# Shaping a minibinder against anaerobic dimethyl sulfoxide reductase chain B

The surface that this binder covers is a hydrophobic patch with a polar rim, formed by helices and an adjoining loop with an exposed backbone. It belongs to anaerobic dimethyl sulfoxide reductase chain B, from the Terrabacteria group. Every structure described here, like every gain, loss or lack of change, is computed rather than measured.

Target sequence: MPKVLVVDQGKCTACRRCELACSFKHTGEFNPAAARLTVAVFLDDDYYQPVVCQHCDEPACMAVCPAGAISRDVKTNAVIIDEDRCIGCRMCIMACPFGGTDYSVSEQKVVKCDLCGGEPECVLNCPWGAIEYKEPAGQALDRREQVARKVQAALREVV

Starting binder, 64 residues: GRQYVLKVQGKSPEEVLRRAERHVRTFRRLPKFRVLYRDQYGYVRFEAADSITDKDITLIIANN

Modelled complex:
């Protein structure tokens, strides 16, 4: 029932409007490096993959957080980091199979998508429909596993 | 008008500066824009009239 970000990588053109909008929303600057999602480019495949937090039903990031800083927002059901409780240990980054949590140099803290409080800027700024905010279809769960495998495999190549 | 910041990305300091200058040139050609500042690290500070939306700015940056 809760809405999540549903990615269709086949529609993505790597225009990076989602990264510009996300960084502006969260930091006040148009800076793709500060966005809380990334459009990954996989060499040799002409493959563009928006990588974003899946707001999992059983979030590994929440389970491993030693400070209890990660919880589910009552309004949006988003998995959110409470920066006042976060100790910066980065265990959530190592635990996430999707690459959905990262350290932001720009903000000097661990960050992840918060769904923009229910109005995701990445969706509003994607003219291709590659990122949508909707209830997941039954096959969306299988795709989450496929994306995790591809992101993990690509880490050796994107460096 | 409202003030904004763009951080230009690039593979080298020279590329960052070239790309930043391209954005500055584009903003200076647009009548509702004014460039306030550009530094050696690729930060461009600019002002856009209140009628310009954040989505418009996103589009202009992305297409440049």
């Amino acid at each position: 029932m809760p809405k999540v970000l549903v990615v269709d990588q086949g529609k993505c053109t790597a225009c990076r409007r989602c990264e510009l909008a996300c960084s502006f929303k969260h930091t006040g600057e148009f800076n793709p490096a500060a966005a809380r999602l990334t459009v990954a480019v996989f060499l040799d495949d002409d493959y563009y993959q928006p990588v974003v937090c899946q707001h999992c039903d059983e979030p590994a990031c929440m389970a491993v957080c030693p400070a209890g800083a990660i919880s589910r927002d009552v309004k949006t059901n988003a998995v959110i980091i409470d920066e006042d409780r976060c100790i910066g240990c980065r265990m959530c980054i190592m635990a996430c199979p999707f690459g959905g949590t990262d350290y932001s140099v720009s903000e000097q803290k661990v960050v992840k998508c918060d769904l923009c409080g229910g109005e995701p800027e990445c969706v509003l700024n994607c003219p291709w429909g590659a990122i949508e905010y909707k209830e997941p279809a039954g096959q969306a769960l299988d795709r989450r596993e496929q994306v995790a495998r591809k992101v993990q495999a690509a880490l050796r190549e994107v460096v | 008008g409202r003030q904004y910041v763009l951080k230009v990305q690039g593979k080298s300091p020279e590329e960052v500066l070239r790309r930043a200058e391209r954005h500055v040139r584009t903003f200076r050609r647009l009548p509702k824009f004014r460039v306030l500042y550009r530094d050696q690290y690729g930060y461009v500070r600019f002002e856009a009239a209140d009628s310009i939306t954040d989505k418009d700015i996103t589009l202009i940056i992305a297409n440049n």

Strand 1 of the binder runs along the target loop, where binder Val5 and Lys7 form backbone hydrogen bonds with target Phe30. Binder helix 2 lies across target Arg17, Leu20, Phe24 and Phe30. Each variant is made from the baseline, the best design so far, and is compared with it. Its edits, always to binder residues, carry forward only if it becomes the new baseline.

## Strand 1 and the adjoining loop

The first variant changes Leu6 to Ile and Gln9 to Phe. Leu6 rests against target Phe30, while Gln9, in the loop after strand 1, hydrogen-bonds to target Asn31 and touches Pro32. If the binder takes on these edits, its engagement with the target is predicted to be impaired. No reliable pose emerges, although a plausible cost is that phenylalanine cannot supply the hydrogen bond of the glutamine side chain.

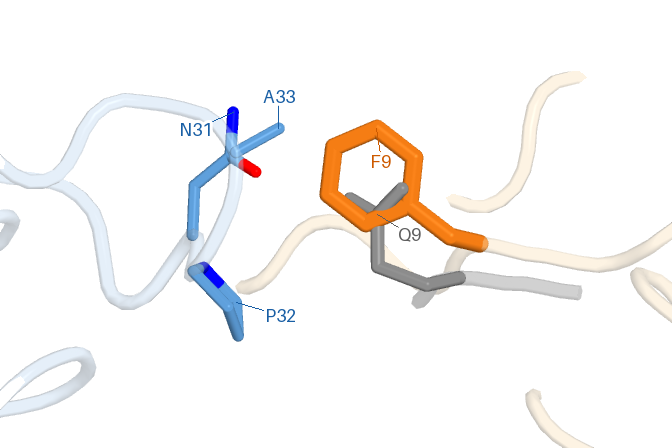
Gln9 to Phe, overlaid on the baseline pose, with the old side chain gray, the new one orange, and target Asn31, Pro32 and Ala33 blue. Here and below, any dashes link polar atoms that lie close in one sampled model; some don't hold up in repeat predictions, and the text doesn't count them.

## The face of helix 2

Ala62 to Phe and Asn63 to Tyr enlarge two helix residues. Ala62 grazes target Cys15, Arg17 and Leu20, and Asn63 only just reaches Arg17. The pair is predicted to disfavor complex formation. The variant cannot be placed with confidence; there may be too little room here for aromatic rings.

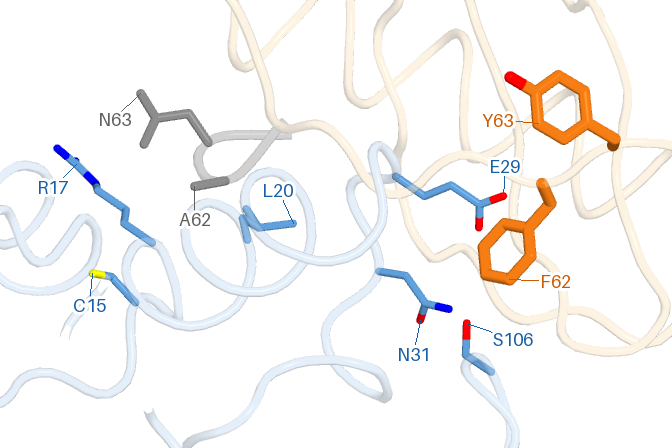
Ala62 to Phe and Asn63 to Tyr, overlaid on the baseline pose near target Cys15, Arg17 and Leu20.

Asp54 to Met and Ile57 to Val alter residues that lie against target Phe24 and Phe30, respectively. This variant is expected to bind less strongly. Its contacts are uncertain, but the shorter valine may cover target Phe30 less well.

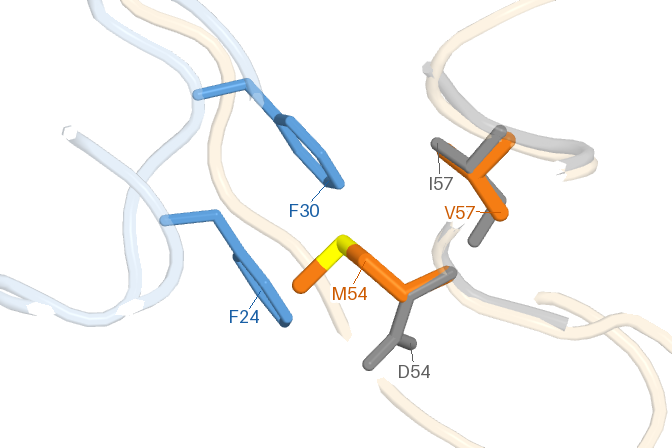
Asp54 to Met and Ile57 to Val, overlaid on the baseline pose beside target Phe24 and Phe30.

Asp54 to Pro replaces the same neighbor of target Phe24, and Leu59 to Asn replaces a side chain that only brushes target Arg17. In the model, the pair appears highly beneficial to binding, and this variant becomes the baseline. Pro54 keeps the contact with target Phe24, Asn59 hydrogen-bonds to target Arg17, and binder Ala62 now settles against that arginine. An amide probably suits the charged guanidinium group better than leucine does, while proline can steady the first turn of a helix. The share due to each edit is unknown.

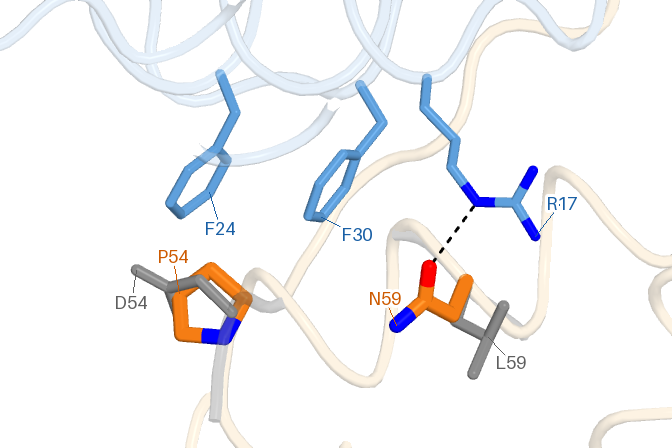
Asp54 to Pro and Leu59 to Asn, with target Arg17, Phe24 and Phe30.

Ile57 to Leu and Ile61 to Tyr change two residues that touch target Phe30, with Ile61 also meeting target Leu20. As a result of these edits, predicted affinity decreases sharply. The model finds no dependable pose, and one inference is that this patch is sensitive to side-chain size and branching.

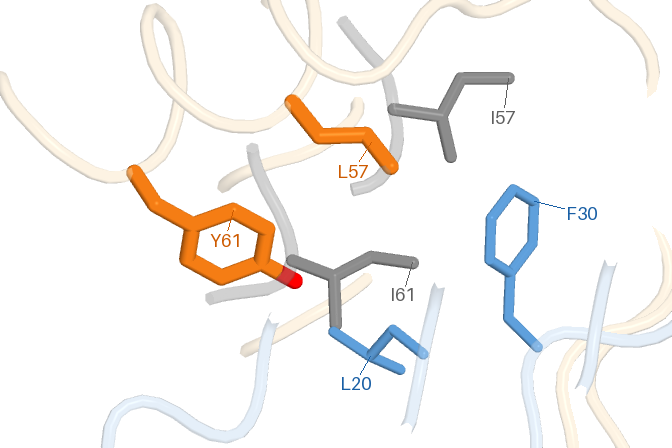
Ile57 to Leu and Ile61 to Tyr, overlaid on the baseline pose with target Leu20 and Phe30.

## Around the target loop

Leu6 to Ile now comes with Lys7 to Ser. Leu6 contacts target Phe30, and Lys7 pairs with that residue's backbone while lying against target Asn31. With these edits, modelled binding suffers. Ser7 keeps the lysine's contacts and adds a hydrogen bond to target Glu29, and binder Gln9 reaches target Ala33, but Ile6 nearly loses touch with Phe30. Looser packing on that ring may outweigh the additions, consistent with the earlier variant containing Ile6.

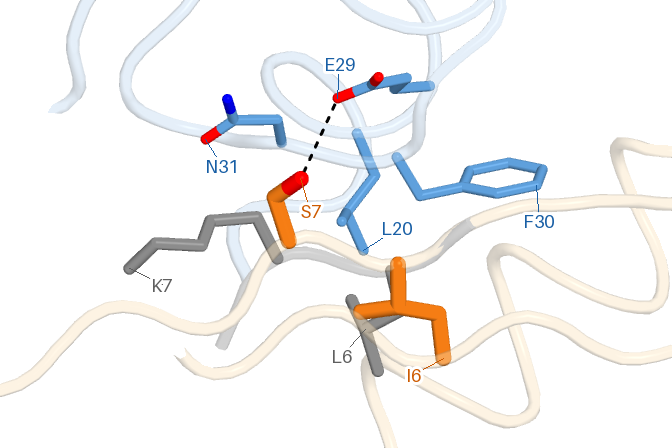
Leu6 to Ile and Lys7 to Ser, with target Leu20, Glu29, Phe30 and Asn31.

Lys7 to Gln and Gln9 to Leu both concern target Asn31, which Lys7 touches and Gln9 holds by a hydrogen bond. If the binder adopts them, its engagement is expected to be greatly impaired. Gln7 preserves the lysine's contacts, whereas Leu9 lies against target Pro32 and Ala33 without bonding to Asn31. That missing bond is a likely cost, as with phenylalanine at this position.

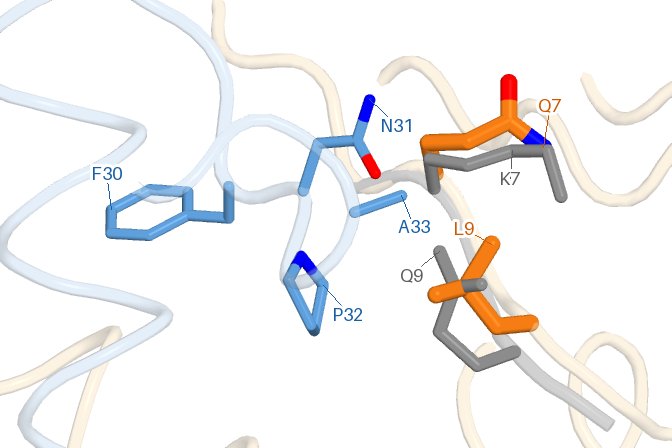
Lys7 to Gln and Gln9 to Leu, with target Phe30, Asn31, Pro32 and Ala33.

Tyr4 to Phe removes the hydroxyl from a strand residue touching target Phe24 and Phe30, and Asn59 to Tyr replaces a hydrogen-bond partner of target Arg17. Together they are predicted to strongly disfavor complex formation. Phe4 retains only the Phe30 contact, and Tyr59 scarcely meets the arginine. Either loss could account for the decline.

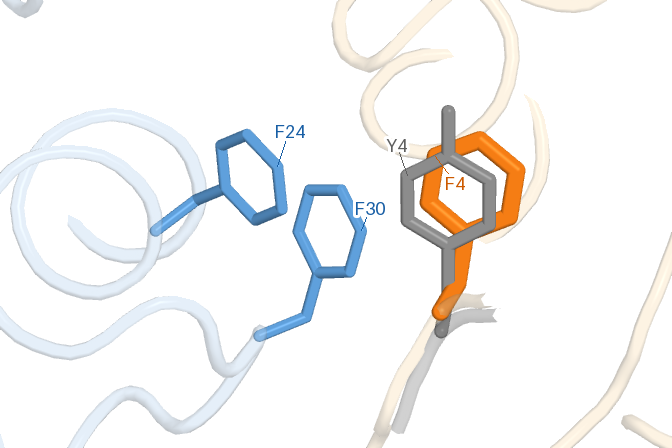
Tyr4 to Phe, with target Phe24 and Phe30.

Tyr4 to Phe is next combined with Thr58 to Asn, at a helix position resting on target Arg17 and Leu20. This variant is computed to bind far less strongly. Its placement is unresolved, but a more polar side chain beside target Leu20 may compound any cost of losing the tyrosine hydroxyl.

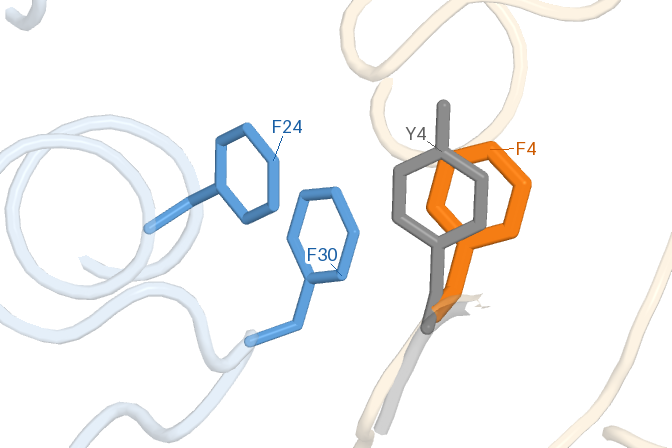
Tyr4 to Phe, overlaid on the baseline pose beside target Phe24 and Phe30.

Val5 to Gly and Lys7 to Ile alter the residues that pair with the backbone of target Phe30 and touch target Glu29 and Asn31, respectively. The edits appear roughly inconsequential for predicted binding, so the baseline stays. Backbone pairing survives, but Gly5 gives up the Glu29 contact and binder Gln9 loses its bond to Asn31. Meanwhile, target Glu29 gains packing from Ile7, packing and a hydrogen bond from binder Tyr43, and a salt bridge with binder Arg45. These gains and losses probably cancel.

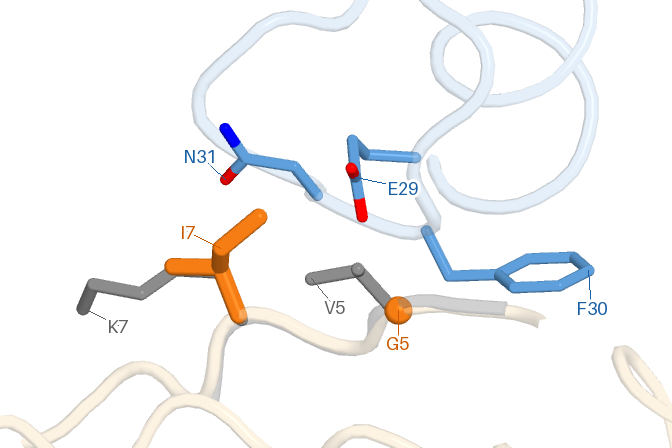
Val5 to Gly and Lys7 to Ile, with target Glu29, Phe30 and Asn31.

Val5 to Ile enlarges the side chain beside target Glu29, and Leu6 to Lys places a charge at a position touching target Phe30. As a result, computed affinity decreases steeply. Both positions keep their partners, yet the binder shifts on the target. The contacts alone do not explain the drop, though partly burying a lysine could be costly.

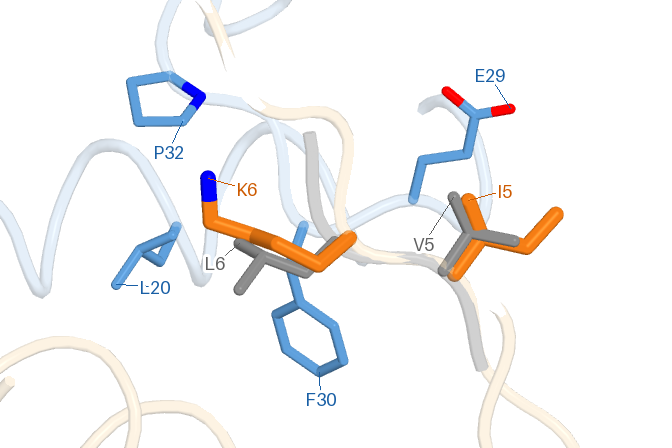
Val5 to Ile and Leu6 to Lys, with target Leu20, Glu29, Phe30 and Pro32.

## The hydrophobic patch and its rim

Leu6 to Phe and Thr58 to Phe introduce rings where the leucine meets target Phe30 and the threonine meets target Arg17 and Leu20. Here predicted binding suffers severely. Phe6 still touches Phe30, and Phe58 spreads over target Leu20, Ala21, Phe24, Phe30 and Asn125. However, it leaves Arg17, and binder Lys55 loses its hydrogen bond to the backbone of target Leu124. The added bulk may unseat the helix, so broader contact need not mean a better fit.

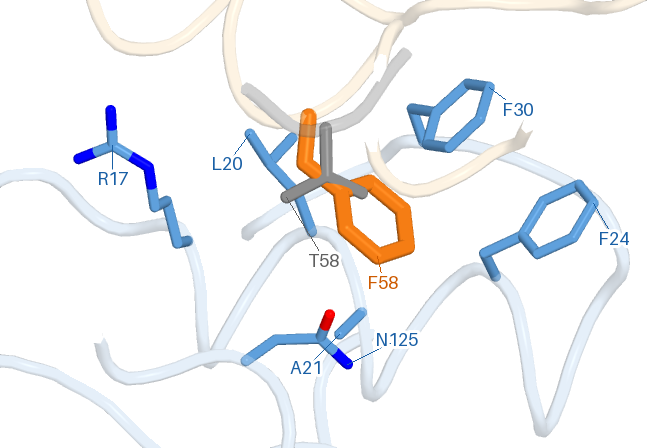
Thr58 to Phe, with target Arg17, Leu20, Ala21, Phe24, Phe30 and Asn125.

Leu6 to Tyr and Ile61 to Glu change two neighbors of target Phe30, the second of which also covers target Leu20. If the binder takes on both, its modelled engagement is heavily impaired. No trustworthy pose is available, but pressing a carboxylate against nonpolar side chains is a likely penalty.

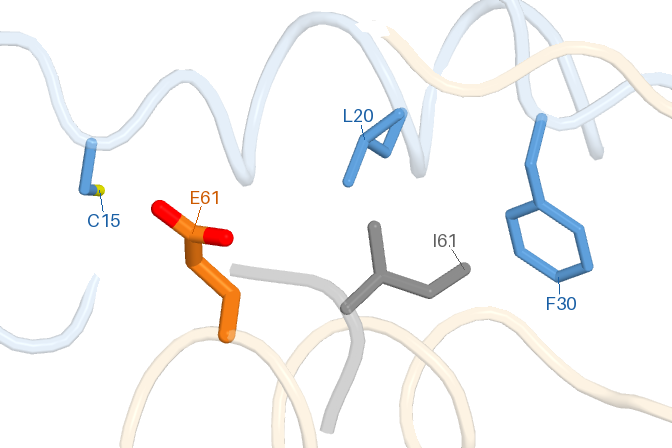
Ile61 to Glu, with target Cys15, Leu20 and Phe30.

Pro54 to Leu and Lys55 to Gln replace the residues that touch target Phe24 and bond to the backbone of target Leu124, respectively. The pair is expected to disfavor complex formation. Both interactions persist, while binder Thr58 trades its contact with target Arg17 for one with Phe30 and a hydrogen bond to target Asn125. The contacts offer no clear cause, though the helix may miss proline's rigidity.

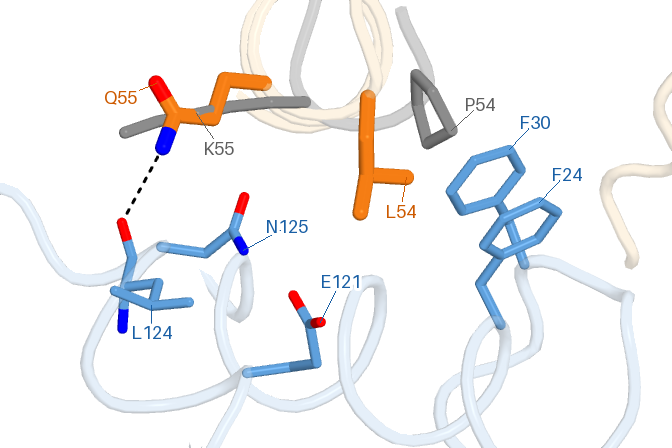
Pro54 to Leu and Lys55 to Gln, with target Phe24, Phe30, Leu124 and Asn125.

Val5 to Arg changes the residue beside target Glu29, and Ala62 to Gly removes a methyl group next to target Arg17. The variant is predicted to bind less strongly. Arg5 keeps the backbone pairing and forms a salt bridge with Glu29, and binder Thr58 reaches target Asn125. Gly62, however, makes only glancing contact, and binder Asn63 loses the hydrogen bond it makes to Arg17 in the baseline. A more flexible helix with a looser hold on that arginine may outweigh the salt bridge.

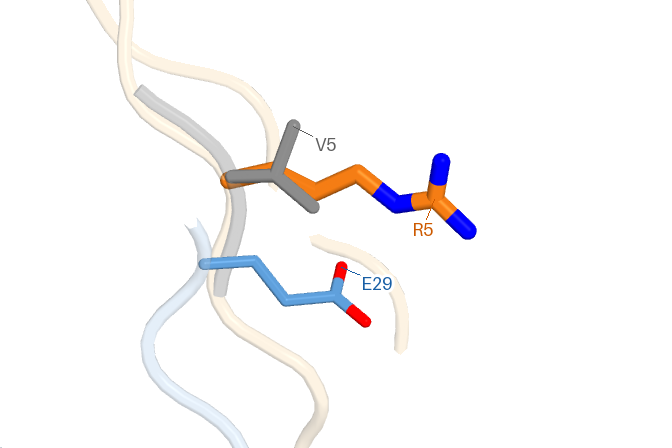
Val5 to Arg, with target Glu29.

Tyr43 to Ser shortens a strand 3 residue that skims target Glu29, and Asn59 to Phe replaces the amide bonded to target Arg17. These edits appear very detrimental to computed binding. The bound arrangement is uncertain, but a phenylalanine side chain cannot accept that hydrogen bond, and the result echoes the variant containing Tyr59.

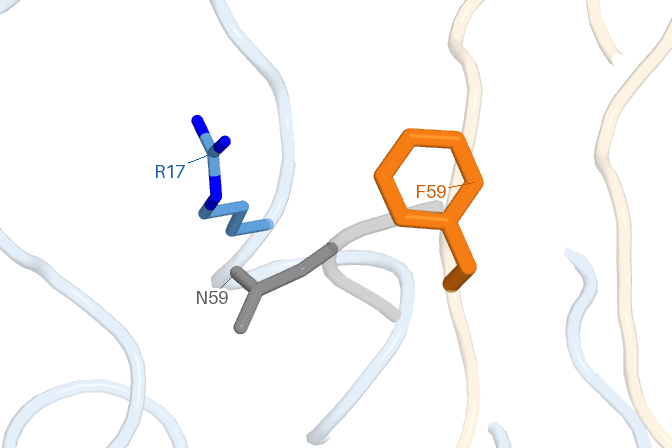
Asn59 to Phe, overlaid on the baseline pose beside target Arg17.

Pro13 to Lys alters a helix 1 residue with no lasting target contact, and Thr58 to Ile alters the residue over target Arg17 and Leu20. As a result of these edits, predicted affinity increases, and the variant becomes the baseline. Lys13 likewise finds no regular partner, while Ile58 keeps the threonine's contacts and adds target Ala21 and Phe30. Isoleucine plausibly fills this nonpolar space without asparagine's polarity or phenylalanine's bulk, although an effect of Lys13 on the fold cannot be excluded.

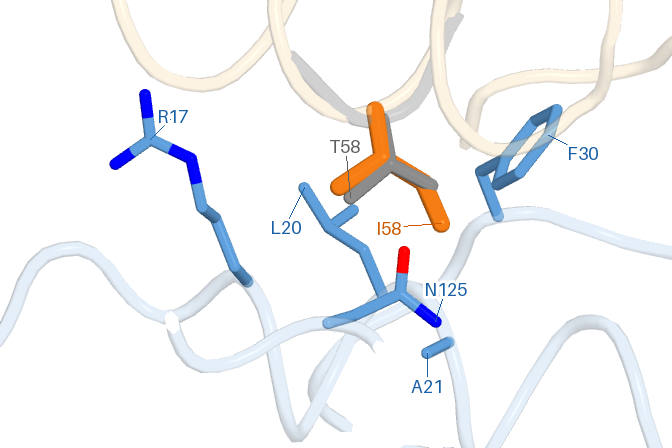
Thr58 to Ile, with target Arg17, Leu20, Ala21, Phe30 and Asn125.

## The whole interface

The best design overall carries Pro13 to Lys, Asp54 to Pro, Thr58 to Ile and Leu59 to Asn. It is predicted to bind far better than the starting design, and its interface is modelled with confidence.

Final binder: GRQYVLKVQGKSKEEVLRRAERHVRTFRRLPKFRVLYRDQYGYVRFEAADSITPKDIINIIANN

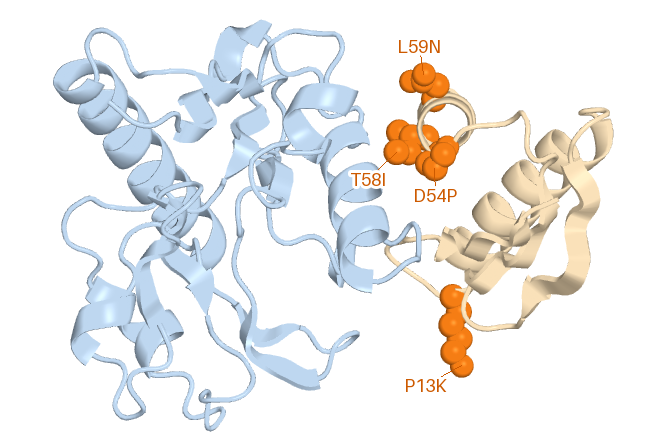
The final complex, with the target pale blue, the binder pale orange, and side chains that differ from the start as orange spheres.

The predictions favor a binder that pairs a strand with the backbone of target Phe30 and encloses the patch formed by target Leu20, Phe24 and Phe30. Binder positions 5 and 7 supply the pairing, which survives several side-chain changes. Binder Tyr4, Leu6, Ile57, Ile58 and Ile61 supply the packing, with a rigid Pro54 against target Phe24. At the rim, the favored binder residues are mostly polar: Gln9 for target Asn31, Lys55 for the backbone of target Leu124, and Asn59 and Asn63 for target Arg17, with a small Ala62 alongside.

Because the edits come in pairs, preferences at single positions remain inferences. Within that limit, the predictions argue against charges or aromatic rings at binder positions 6 and 61, an amide or a ring at 58, hydrophobic replacements at 9 and 59, and either glycine or a ring at 62. They favor medium-sized aliphatic side chains at the center of the patch, bordered by hydrogen-bonding partners.